Mutations in a minibinder against a STAS/SEC14 domain-containing protein

The target was a STAS/SEC14 domain-containing protein from Methylococcaceae.

Target sequence: MALSLTIEADNLAVIHGTGELTRPEADAIKQQVIAFIQRVGRIRLLIVIEPGFRGIDHFASWEDDHDDEFIQQHLIKMAIVGELKWQESALLFFLHGLLPFSIQYFSAEQENLARAWLSSE

Starting binder sequence: MTREELVRRLNSKARRKVVRKAKKWLKDLHKEEPGMTPRQYREPLTEVGYELLVEAYEEQLREERRNGQ

In silico complex, binder last:
């Protein structure tokens, strides 16, 4: 299983990713994120890229849909934690700079810093 | 106007257009140049992204004028 989601606090969801991320797996996680948003409103999202992560299958052909738009409108902040070699890919995938929530990438050793940043205003 | 200001001022319709156009641009570029790395995509996307934000905001303003807002 390449993706898993854990709810850790009133408005914090944590997604762990490994292997090759595929569209069907991403779609399944999106449904869980949407359900969480529907229960609690706007959320903070932590994405942890695990060492076994190999990339995003056909990333350039991924088109946003209504589910992506809904999630994008209900994020307060997104932190991404992983090896630095994935930083540019992750920021590209999430269209850093074009959406109304803050995104920040942290190195694999900085998960505690990422969590502190997510909790701040 | 800065990128941050444009993003804040876009309504949902305009933002959807920016996202769709940015994704289409990435898809077309990947098809034309499949050997590019993520770093090579990100720099041009930053430039194209700003132009997309400006275009979407100008269209939003024209639409608002037509609707009497």
């Amino acid at each position: 299983m390449a993706l898993s989601l854990t709810i850790e606090a009133d408005n914090l969801a944590v997604i762990h990713g490994t292997g090759e991320l595929t569209r069907p797996e991403a779609d399944a996680i999106k449904q869980q994120v949407i359900a969480f948003i529907q229960r609690v409103g706007r959320i903070r999202l932590l994405i942890v890229i695990e060492p076994g992560f190999r990339g995003i299958d056909h990333f350039a052909s991924w088109e946003d849909d209504h589910d992506d738009e809904f999630i994008q409108q209900h994020l307060i902040k997104m932190a991404i934690v992983g090896e630095l070699k994935w930083q540019e890919s992750a920021l590209l995938f999430f269209l850093h700079g074009l959406l109304p929530f803050s995104i920040q990438y942290f190195s694999a050793e900085q998960e505690n810093l990422a969590r502190a940043w997510l909790s701040s205003e | 106007m800065t990128r941050e200001e444009l993003v804040r001022r876009l309504n949902s319709k305009a933002r959807r257009k920016v996202v769709r156009k940015a994704k289409k641009w990435l898809k077309d570029l990947h098809k034309e140049e499949p050997g590019m790395t993520p770093r090579q995509y990100r720099e041009p996307l930053t430039e194209v992204g700003y132009e997309l934000l400006v275009e979407a905001y100008e269209e939003q303003l024209r639409e608002e004028r037509r609707n009497g807002q």

Every structure and binding outcome described here was predicted by computation, and none was measured.

In the first step, predicted binding by the K23→R, K27→R variant far surpassed that of the starting design. Both positions lay on binder helix 2. R23 kept the lysine's salt bridge to target D64 and its packing against L95, and added a hydrogen bond to the backbone of target F93, plausibly because arginine reaches farther and offers more donors. R27 simply preserved the salt bridge to target E63. This variant became the reference, the best design so far and the basis for further mutations.

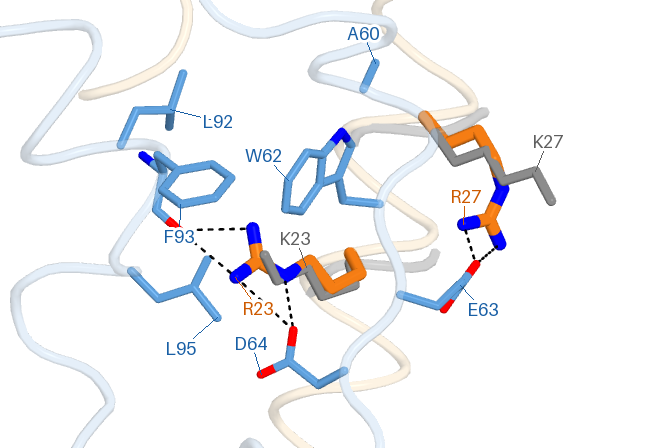
K23→R and K27→R near target E63, D64, F93 and L95, with old side chains gray, new ones orange and target residues blue. The close-ups each come from a single predicted structure, whose polar contacts are dashed; the discussion ignores those that don't recur across predictions.

The S12→P, R27→K mutant was classed as roughly neutral for predicted affinity and was not kept. On helix 2, proline gave up serine's hydrogen bond to target Q73, and lysine lost the salt bridge to target E63. Neither bond seemed essential, which suggested that R23 had supplied most of the earlier gain.

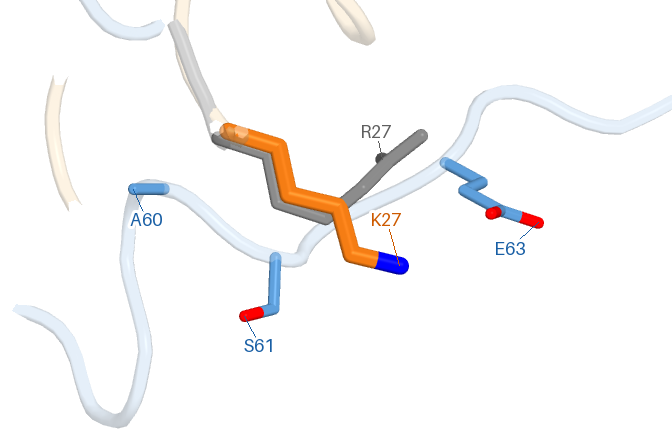
R27→K beside target A60, S61 and E63.

The next step introduced R15→T and R39→K, and predicted affinity improved. On helix 2, R15 had rested against target P100, whereas threonine only grazed Q73, L99 and P100. Position 39, on helix 3, stayed against target E88. Binder V18, V19 and R27 gained packing with target L98, L99 and E63, respectively, so a smaller residue at 15 may have let helix 2 settle closer. Both mutations entered the reference, their separate effects unknown.

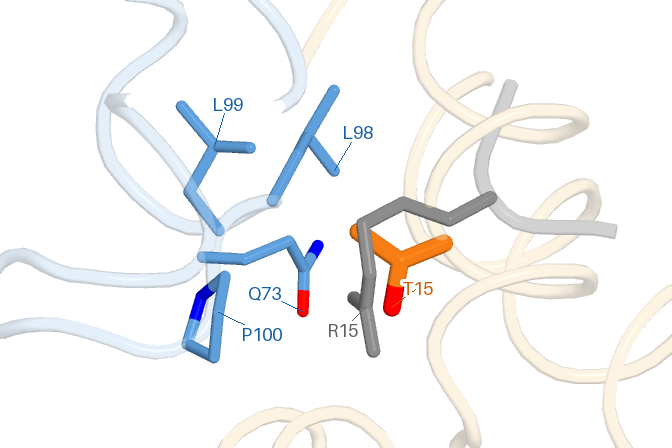
R15→T beside target Q73, L98, L99 and P100.

As for R23→K with K39→F, this binder was predicted to hold the target far more loosely. It could not be placed reliably, leaving its contacts unknown. Lysine at 23 had lacked the bond to target F93 in the starting design, and phenylalanine removed a positive charge beside target E88, so either could have contributed.

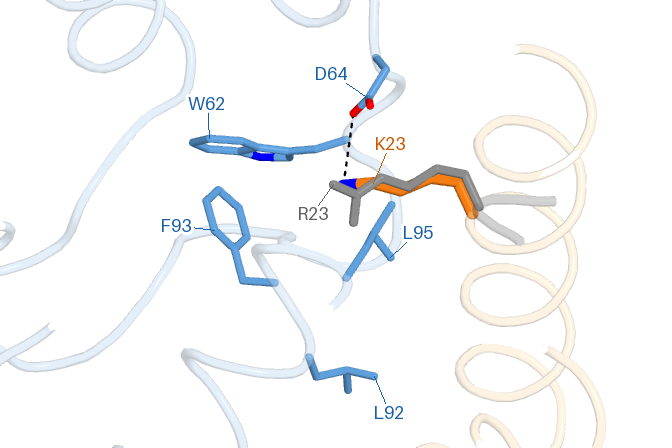
R23→K near target D64, F93 and L95.

Compared with the reference, the binder carrying P38→E and K39→S showed a large loss of predicted affinity. On helix 3, P38 had lain against target E88 and S89, while glutamate met F59, S89 and L92. Serine still touched target E88. Some packing was gained elsewhere, but binder S12 lost its bond to target Q73 and binder V19 lost target L99. Replacing a rigid proline and making the surface more negative near an acidic residue may have shifted the binder.

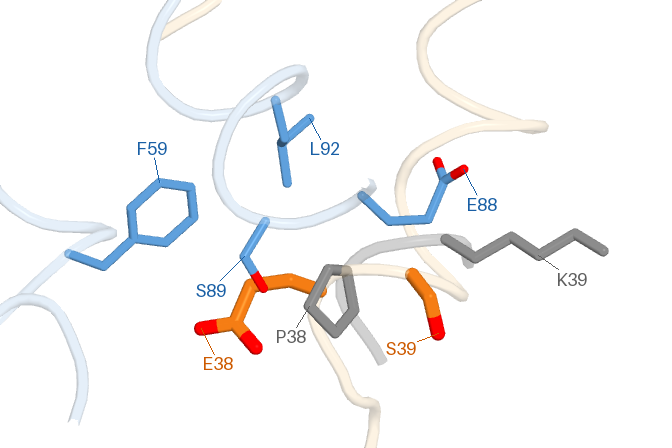
P38→E and K39→S with target F59, E88, S89 and L92.

V7→L with R27→L rendered the binder much less potent in predicted binding, and no dependable complex emerged. In the reference, V7 on helix 1 had nestled against target L98, L99 and P100, while R27 paired with target E63. Losing that salt bridge had been tolerated before, so crowding at 7 or a hydrophobic residue beside the acidic loop seemed likelier causes.

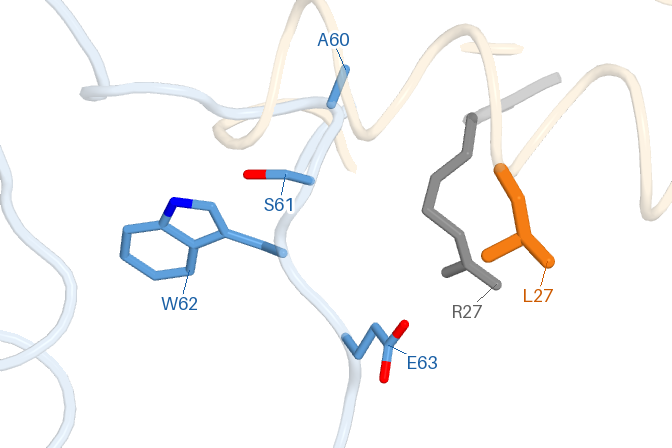
R27→L laid onto the earlier design's pose, near target A60, S61, W62 and E63.

Predicted binding by the V18→F, G49→W variant trailed far behind that of the reference. V18 on helix 2 had packed against target L98, which G49 on helix 3 just brushed. The variant's placement was uncertain, but two aromatic side chains could have filled the space that this leucine needed.

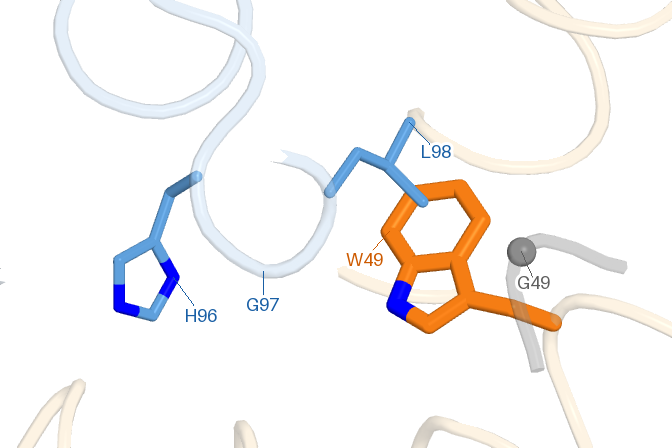
G49→W near target H96, G97 and L98.

The R42→T, L53→I mutant was classed as strongly affinity-reducing in the prediction, which gave no trustworthy binding geometry. On helix 3, R42 had formed a salt bridge with target E88 and lain along L91 and L92, while binder L53 met target L98. Short, neutral threonine could not supply that bridge, and isoleucine's different branching may also have fitted poorly.

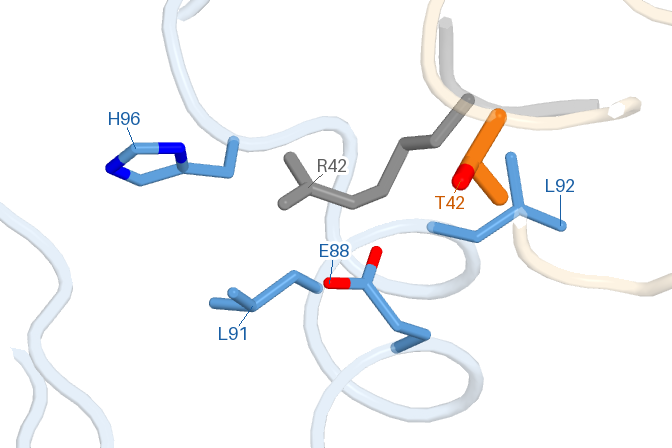
R42→T laid onto the earlier design's pose, near target E88, L91, L92 and H96.

T15→L and R23→K came next, and computed affinity worsened sharply. Leucine packed against target P100. Lysine retained target D64 and L95 but lost the backbone bond to F93. Binder V18 also parted from target L98, and binder V19 from target D64 and L99. This fitted a preference for arginine at 23 and a small residue at 15, without separating the two.

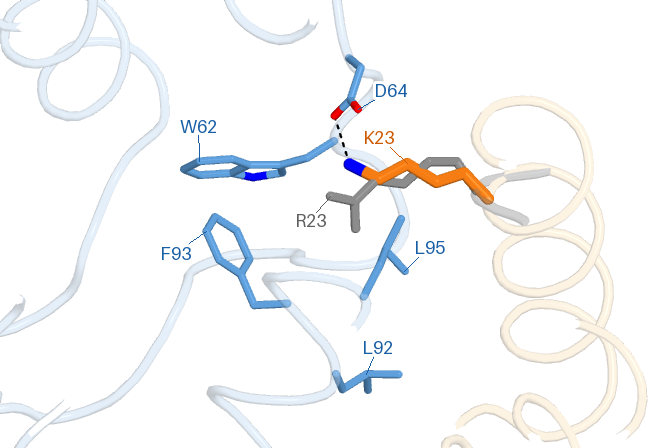
R23→K with target W62, D64, L92, F93 and L95.

With V7→I and P38→V, the binder was expected to bind far more loosely. Isoleucine kept valine's contacts with target L98, L99 and P100, and the new valine at 38 kept target E88 and S89 while adding L92. The contacts did not explain the loss.

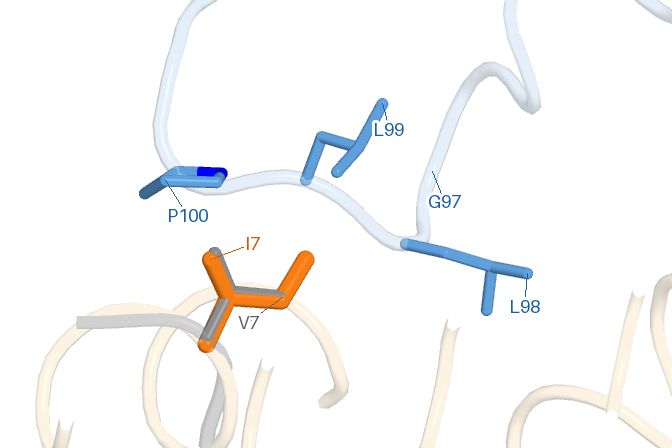
V7→I beside target G97, L98, L99 and P100.

Relative to the reference, the binder carrying V7→E and R16→E showed a large drop in predicted affinity, with no reliable placement on the target. V7 had faced the target's hydrophobic L98 to P100 stretch, and R16 on helix 2 had leaned on target E69. Burying a charge at the first site and bringing like charges together at the second were both plausible penalties.

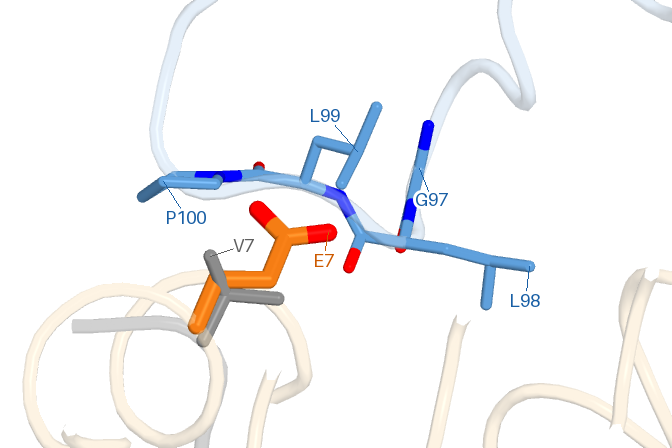
V7→E near target G97, L98, L99 and P100.

A14→G with R16→Q made the binder more potent in modelled binding. Position 14, on helix 2, had no lasting target contact before or after. Glutamine lay against target E69 as arginine had, and binder S12 lost its hydrogen bond to target Q73. These contacts offered no clear reason for the gain. Both mutations were carried into the reference.

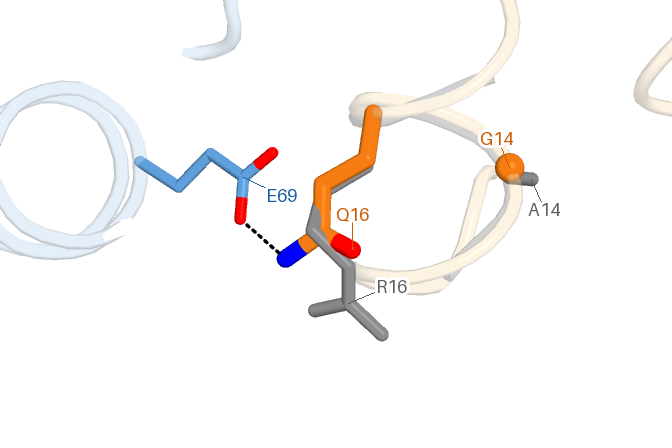
R16→Q and A14→G with target E69.

Computed binding by the E32→A, G49→S variant fell far short of the new reference. Position 32, on helix 2, made no steady contact in either form. Serine pressed against target L98, which glycine had only skimmed, and binder L53 lost that leucine. Binder H30 and Y41 also lost target F59, although binder R42 gained packing with target E88. Together with the tryptophan result, this suggested that position 49 had little room for a side chain.

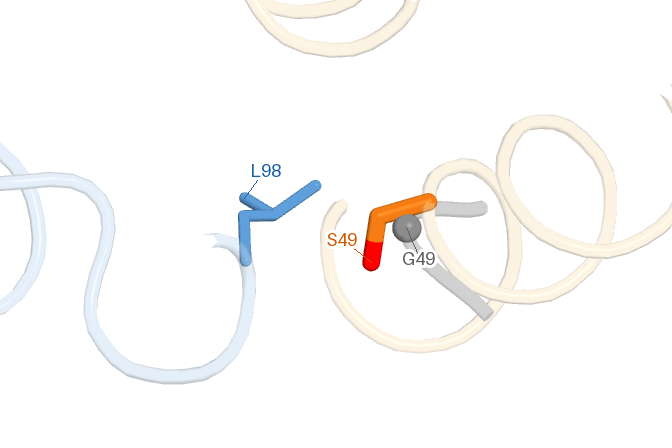
G49→S beside target L98.

The S12→P, T46→K mutant was predicted to be affinity-reducing. Proline touched target Q73 as serine had, and position 46 on helix 3 had no persistent target contact either way. Binder H30 lost its packing against target F59, possibly through an indirect shift.

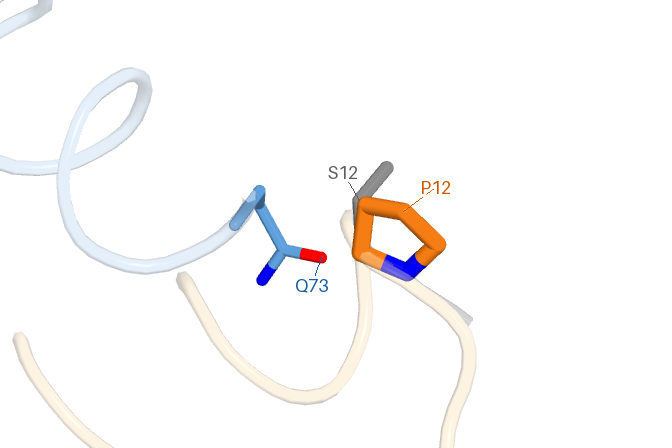
S12→P beside target Q73.

Another step paired S12→P with P44→R, and predicted affinity worsened greatly. Position 12 still met target Q73, and neither residue at 44 engaged the target steadily. Binder R42 gained a hydrogen bond to target H96, but binder H30 again lost target F59. Proline at 44 may have helped to shape helix 3.

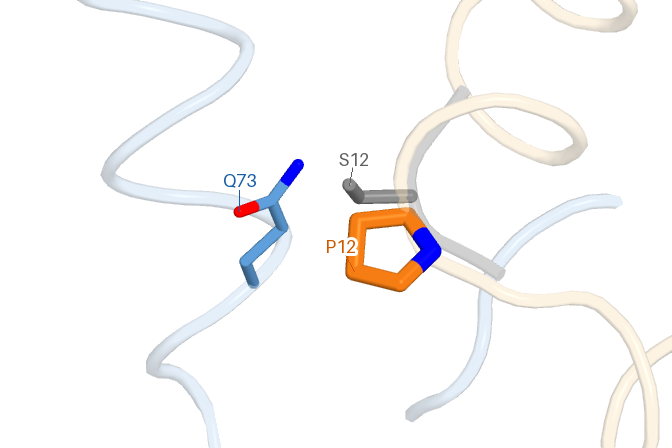
S12→P with target Q73.

With S12→P and E51→D, the binder was predicted to bind about as tightly as the reference, which stayed in place. Contact with target Q73 persisted, and position 51 on helix 3 had no steady partner on the target. Since S12→P had now appeared in two neutral pairs, T46→K and P44→R were the likelier causes of the preceding losses.

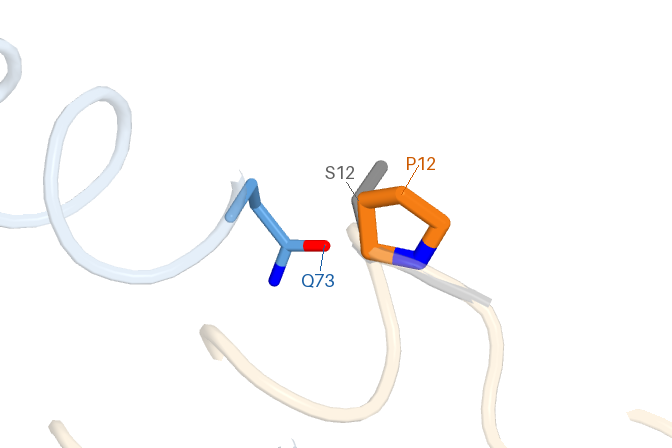
S12→P near target Q73.

The best design overall carried A14→G, R15→T, R16→Q, K23→R, K27→R and R39→K. It had a confidently modelled interface and was predicted to bind far better than the start.

Final binder sequence: MTREELVRRLNSKGTQKVVRKARKWLRDLHKEEPGMTPKQYREPLTEVGYELLVEAYEEQLREERRNGQ

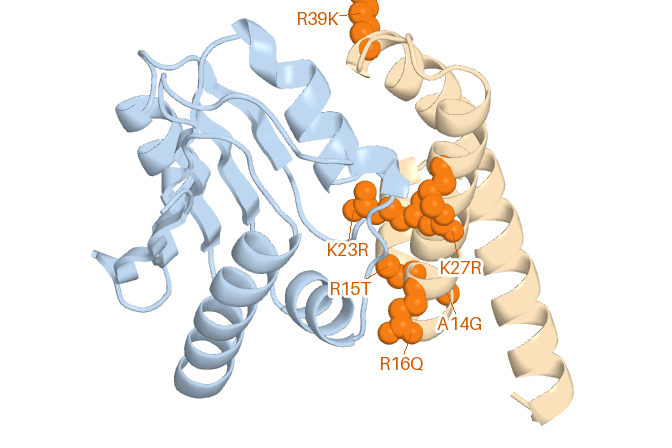
The whole final complex, with the target pale blue, the binder pale orange and side chains that differ from the start as orange spheres.

Taken together, the predictions favored a close hydrophobic fit around target L98 and L99, supplied by binder V7, V18, V19 and L53, with glycine at 49 leaving room. Binder L26, H30 and Y41 covered the target's F59 and L92 patch, and binder P38 sat against target E88 and S89. Arginines met the acidic sites: binder R20, R23, R27 and R42 paired with target E69, D64, E63 and E88, respectively. The case was strongest for R23, which also bonded to the target backbone, while lysine seemed acceptable at 27. Small threonine at 15, neutral glutamine at 16 and lysine at 39 accompanied gains.

The predictions disfavored variants with a larger or acidic residue at binder position 7, added bulk at 15, 18 or 49, glutamate at 16, lysine at 23, leucine at 27, no positive charge at 39 or 42, or a replacement for P38. Basic residues at 44 and 46 also accompanied losses despite making no steady target contact. Every mutation was tried in a pair, so each of these preferences remained an inference.